The target is a bacterial VRR-NUC domain-containing protein: MSLEKALEKRLTNEVKKMKGLALKFWCVSFTGFPDRVVLIPLGKIFFIEFKDTGKKLSKRQELVHKLLIKLGFQVWVIDTQELLTGFLNAAKG

The starting binder is a nanobody, numbered sequentially along its chain: DVQLVESGGGLVQPGGSLRLSCAASESIAGIATLAWYRQGPGEQRELVAVIQADGGTVYADSVKGRFTISRDNAKNMVYLLMSNLRPEDTAVYYCNRGSSPPWGQGTQVTVSS

This is the structural model for those sequences.
Amino acid sequence: MSLEKALEKRLTNEVKKMKGLALKFWCVSFTGFPDRVVLIPLGKIFFIEFKDTGKKLSKRQELVHKLLIKLGFQVWVIDTQELLTGFLNAAKG
Amino acid sequence: DVQLVESGGGLVQPGGSLRLSCAASESIAGIATLAWYRQGPGEQRELVAVIQADGGTVYADSVKGRFTISRDNAKNMVYLLMSNLRPEDTAVYYCNRGSSPPWGQGTQVTVSS
Repeated sequence: MSLEKALEKRLTNEVKKMKGLALKFWCVSFTGFPDRVVLIPLGKIFFIEFKDTGKKLSKRQELVHKLLIKLGFQVWVIDTQELLTGFLNAAKG
Repeated sequence: DVQLVESGGGLVQPGGSLRLSCAASESIAGIATLAWYRQGPGEQRELVAVIQADGGTVYADSVKGRFTISRDNAKNMVYLLMSNLRPEDTAVYYCNRGSSPPWGQGTQVTVSS
């Protein structure tokens, strides 16, 4: 199982325990968007970018992340199980 | 590409304090996740602390209550304030955007025992 698939499966399961949704997201006409959206009760929304170990964000992904942050959205880049644990703990709080 | 340069390490006694600095070559305001990692002798590199663009923080259990990560977007700096240092905190400390290369030179922290 690839790292990305393992991270996605764990994210989905843990977010479900929080009564949320972890959804795969892609936009037909807009490239570089984060590949997961996490929706948690009381209107919490997080954009998640999974990366395989050793892989950098593309220039397009970096631009999109900057735009989302400027708009006030929370974006996490996760390429390890340890970072995913960190995200899950932050999302609970 | 953003270059991240670590500094502020040194030799300290157990119980001492240090503040590590990470200088970025360009604006960090648009960088979602910034983190400190450390690697002790013969060990794998491990996550120490994470700070998000919105100010959210995450700490490894081994450093909770002793270390504080912060970011100053105006100065393009990330900091790690280390207090109550222990010999097991001895490591090269790295600042990075994730767990992937490139890594900087790091800054050595040695807690005497």

The site centres on the target's strand Q74–V77, flanked by helices carrying I69 and L83 and by polar loops carrying K56 and D79. All structures here, and all verdicts on whether an edit helps binding, are computed rather than measured. Each round edits the best nanobody so far, called the parent sequence.

What does Q52P do, given that this CDR2 glutamine rests against target W76? It makes a poorer predicted binder, with no reliable placement on the target. In this parent, losing the glutamine or stiffening the loop may disturb the fit.

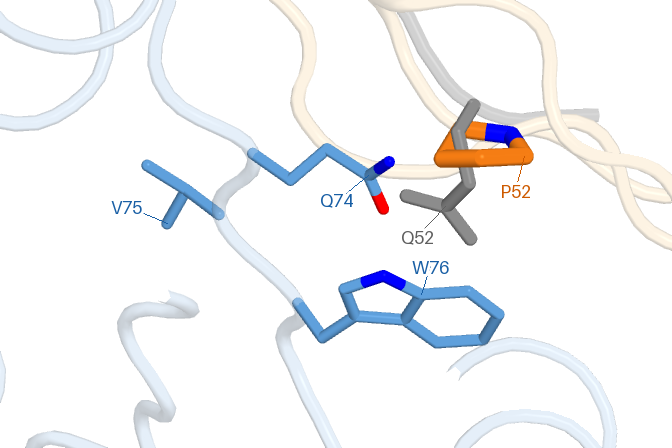
Q52P is shown with the old side chain gray, the new one orange, and target Q74, V75 and W76 blue. Here and below, any dashes link polar atoms that lie close in one sampled model; the text goes by what most predictions agree on, which may be fewer bonds.

How does G30F+G98T+S99L fare, when G30 grazes target H65, K66 and I69, G98 grazes target D79, and S99 hydrogen-bonds to that aspartate? The variant is expected to be a weaker binder, and its pose is uncertain. Leucine lacks serine's hydroxyl, but any of the edits could be responsible.

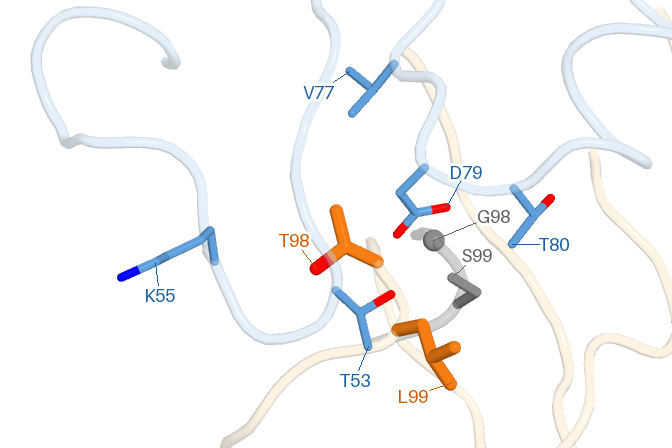
G98T+S99L is shown near target K55, V77 and D79.

What follows from V58A, which trims a CDR2 valine touching target W76 and G86? The nanobody is less likely to bind, by the model, and finds no dependable pose. This parent may rely on the valine reaching the tryptophan.

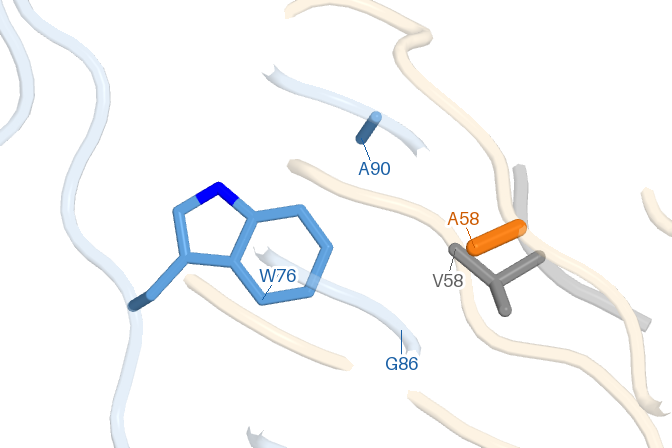
V58A is shown with target W76, G86 and A90.

What about G98R, which puts a positive charge where a CDR3 glycine brushes target D79? The result is a poorer predicted binder without a clear docking position. Despite the opposite charges, arginine may be too large here.

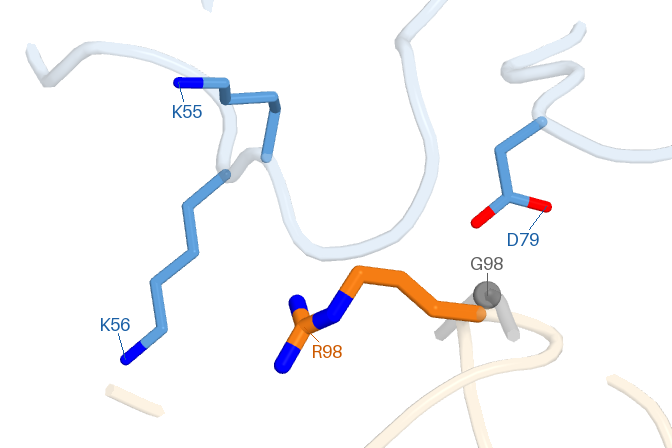
G98R is shown with target K55, K56 and D79.

What does G56N change, at a CDR2 glycine with no lasting target contact? It gives a better predicted binder and enters the parent sequence. The new amide hydrogen-bonds to target Q74, which probably explains the gain.

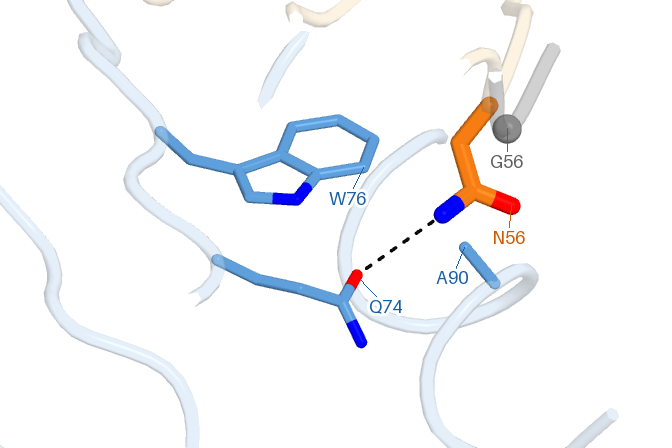
G56N is shown with target Q74, W76 and A90.

How does D54N+T57A+V58A compare, when D54 touches target Q74, T57 has no steady partner, and V58 meets target W76 and G86? It is expected to be a weaker binder. N54 keeps its neighbour and A57 stays free, but A58 reaches only target G86. The lost tryptophan contact is a plausible cause, though this round does not isolate it.

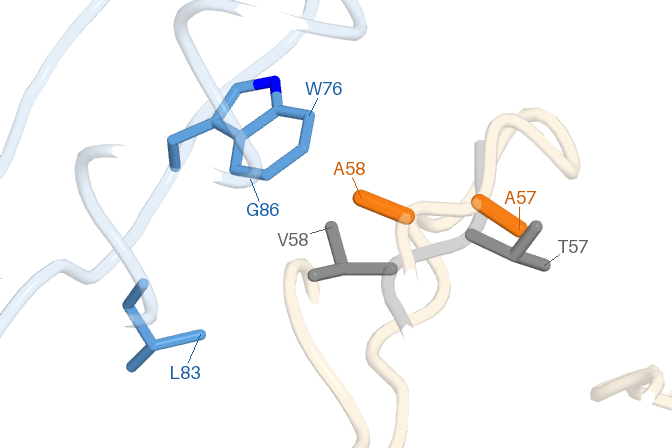
T57A+V58A is shown near target W76, L83 and G86.

With N56 in place, what comes of Q52P, again replacing the glutamine against target W76? The variant is a poorer predicted binder and cannot be placed with confidence. N56 evidently does not suffice to accommodate the proline.

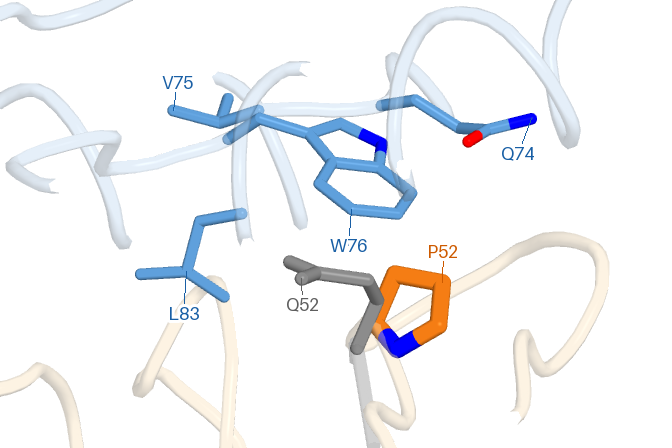
Q52P is shown with target Q74, W76 and L83.

What happens with A32Y+Q52W+P101D, where A32 sits against target V75, Q52 against target W76, and P101 skims target K56? The design is far less likely to bind, by the model. No trustworthy pose shows why, but two large aromatic rings may crowd the central strand.

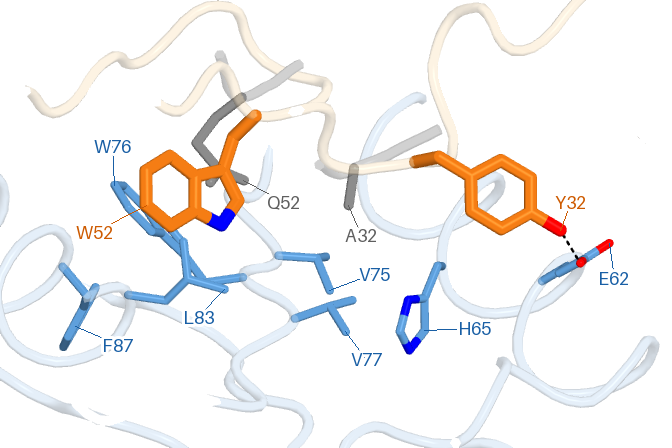
A32Y+Q52W is shown near target H65, V75 and W76.

And A29S+Q52P+D54N, where A29 grazes target I69, Q52 meets target W76, and D54 meets target Q74? This is a better predicted binder, and all three edits are kept. S29 and P52 retain their predecessors' partners. N54 hydrogen-bonds to the backbone of target I69 and F73, lies against target G72 and F73, and bonds through its own backbone to target Q74.

The interface also shifts. Binder T33 trades a hydrogen bond to target V77 for contact with target W76, and binder L47 gains a backbone bond to target E82, although binder E46 nears that like charge. Binder N56 loses its bond to target Q74, and binder V58 leaves target W76. Since proline alone did poorly, its effect seems to depend on its companions, perhaps through a reseating of CDR2.

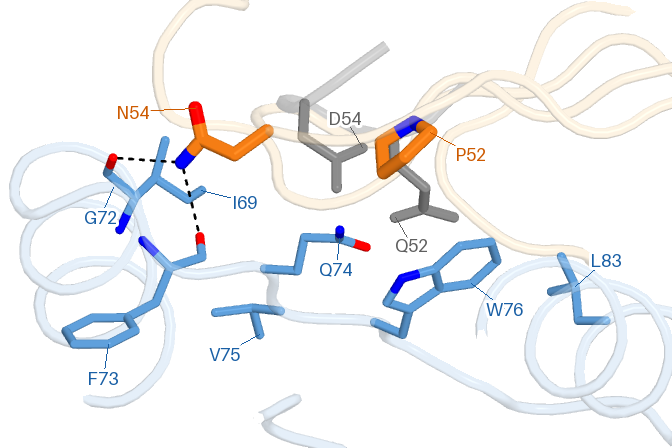
Q52P+D54N is shown with target I69, G72, F73, Q74 and W76.

What is the effect of T33I, at the CDR1 threonine now touching target W76? The design is expected to be a stronger binder and becomes the parent sequence. Isoleucine keeps that contact and adds target L83. Exchanging a hydroxyl for hydrocarbon probably suits this nonpolar patch.

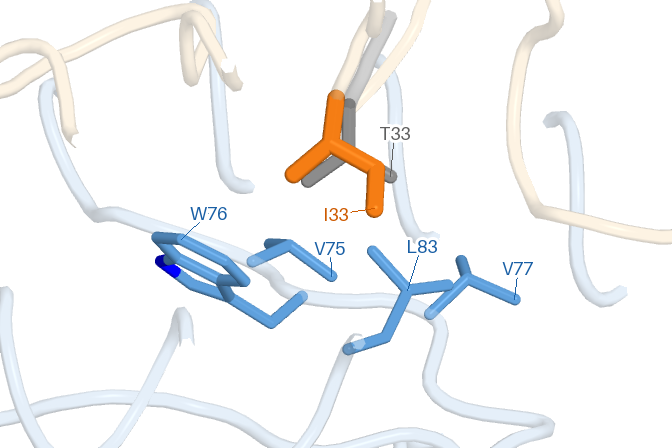
T33I is shown with target V75, W76, V77 and L83.

How does A32I+G98W+S99H turn out, when A32 touches target V75, G98 brushes target D79 and L83, and S99 hydrogen-bonds to the aspartate? It is a far poorer predicted binder with no settled pose. All three residues grow, so crowding is a reasonable guess.

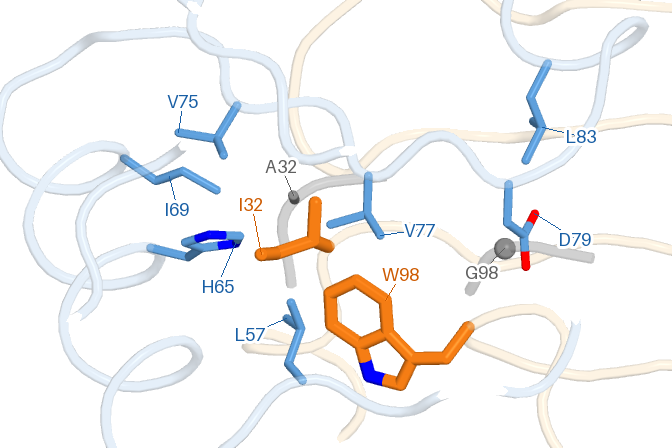
A32I+G98W is shown near target V75, V77, D79 and L83.

What does P52L do to a parent whose proline rests on target W76? It is expected to make a much weaker binder. Leucine touches target Q74 and W76, but binder N54 loses its bonds to the target I69 and F73 backbone and its contact with target G72. Proline may hold the loop in the shape those contacts need.

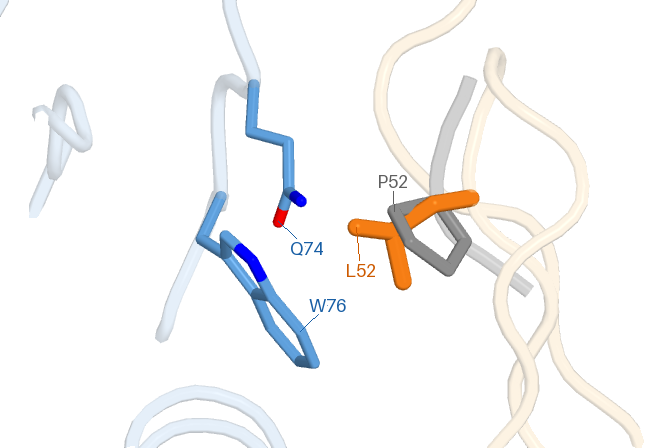
P52L is shown with target Q74 and W76.

What about P102K, at a CDR3 proline with no regular target partner? The variant is about as likely to bind, by the model, and the parent stays. Lysine finds no partner either. Binder S99 and S100 lose side-chain bonds to target D79, suggesting that these contribute little.

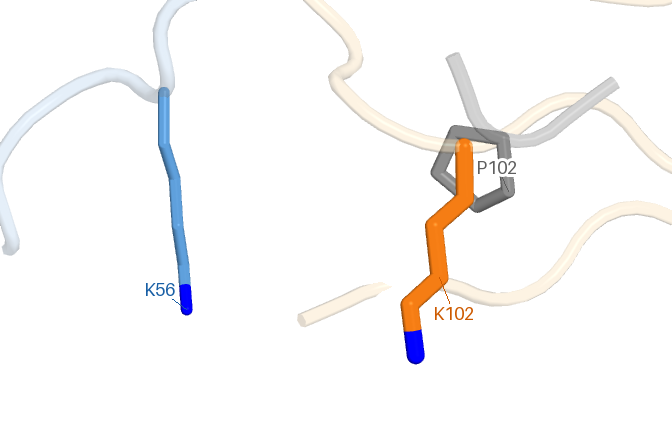
P102K is shown with target K56.

What comes of S100Y, when the serine hydrogen-bonds to target D79 and the backbone of target G54? It is a comparable predicted binder and is not kept. Tyrosine lies along target K55, K56 and L57 and bonds to that leucine's backbone, apparently an even trade.

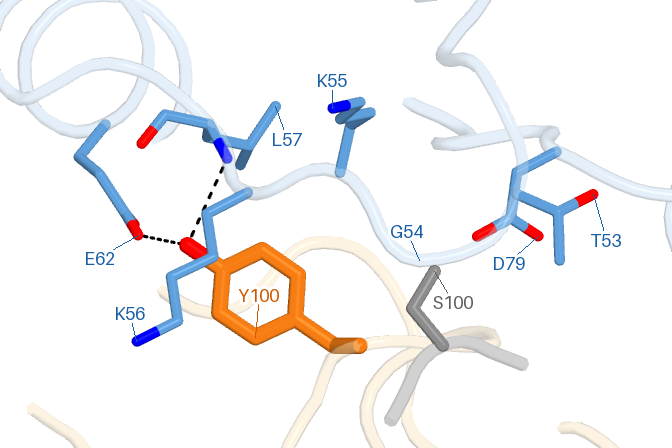
S100Y is shown with target G54, K55, K56, L57 and D79.

How does V58A fare now that the valine touches target G86 and A90? The design is more likely to bind, by the model, and the edit is carried forward. Alanine stays against target G86. Binder N56 now touches target A90 and hydrogen-bonds to the backbone of target A90 and G93, while binder N54 loses its backbone bond to target Q74. With valine no longer covering target W76, trimming it probably costs little and lets CDR2 approach the end of the helix.

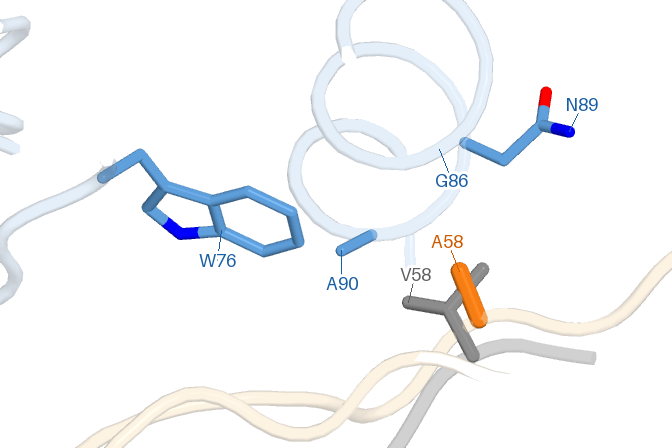
V58A is shown with target W76, G86, N89 and A90.

What does G30L bring, where the CDR1 glycine skims target H65, K66 and I69? It yields a poorer predicted binder. Leucine contacts target K66, I69 and K70, while binder N54 slips off target Q74. These contacts do not clearly explain the decline; the loop may need glycine's flexibility.

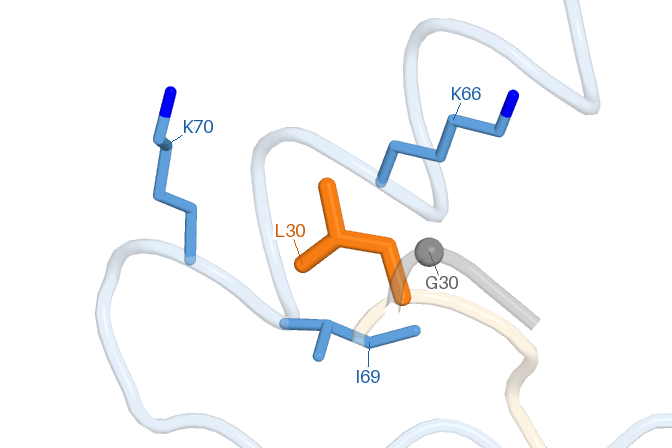
G30L is shown with target K66, I69 and K70.

What results from N54L+G98S+P102K? In the parent, N54 bonds to the target I69 and F73 backbone and touches target G72–Q74, G98 grazes target D79 and L83, and P102 has no steady contact. The variant is expected to be a stronger binder and becomes the parent sequence.

L54 nestles against target I69, G72 and F73, S98 touches target V77 and bonds to its backbone, and K102 stays free. Binder V50 gains target L83 as binder I33 loses it, and binder S99 gains target K51. The side-chain bonds from S99 and S100 to target D79 go, and binder E46 again nears target E82. P102K alone was neutral, so leucine's nonpolar fit, serine's new bond, or both probably supply the gain.

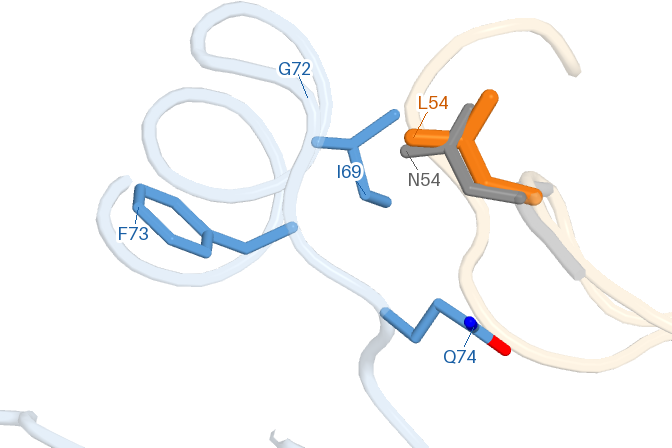
N54L is shown with target I69, G72, F73 and Q74.

How does V50L+P52R+S98D compare, when V50 touches target W76 and L83, P52 shares the tryptophan, and S98 bonds to target V77? It is a far poorer predicted binder, and its placement is unresolved. Burying charges against a largely nonpolar strand may be costly, though the edits are not separated.

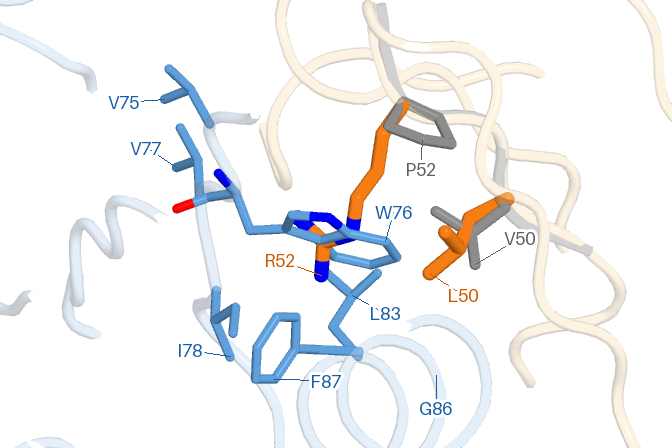
V50L+P52R is laid onto the parent's pose near target W76, V77 and L83.

The best design overall, a far better predicted binder than the start, carries A29S+T33I+Q52P+D54L+G56N+V58A+G98S+P102K: DVQLVESGGGLVQPGGSLRLSCAASESISGIAILAWYRQGPGEQRELVAVIPALGNTAYADSVKGRFTISRDNAKNMVYLLMSNLRPEDTAVYYCNRSSSPKWGQGTQVTVSS

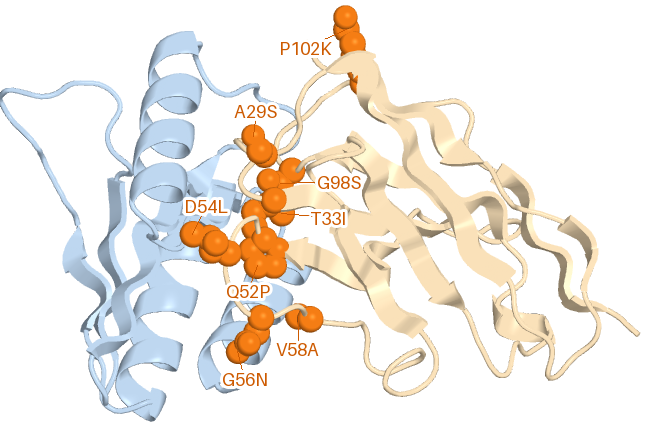
The final complex shows the target in pale blue and the binder in pale orange, with changed side chains as orange spheres.

The predictions favor a compact nonpolar surface over the middle of this site: binder A32 on target V75, binder I33, V50 and P52 around target W76, binder L47 on target L83, and binder A53 and L54 by target I69. Around it, they favor small polar side chains that bond to the target's backbone, at binder positions 56, 98 and 99. Salt bridges from binder D1 to target K56 and binder R97 to target E62 appear in both the starting and final designs, although no round tests them.

The predictions argue against large side chains at binder positions 30 and 98, and against replacing P52 once the loop has settled around it. Bulk at 32 or 99 also looks risky, on the evidence of combined edits only. Binder P52 and A58 are favored only in suitable company, so an edit rejected in one parent can deserve another try after its neighbours change.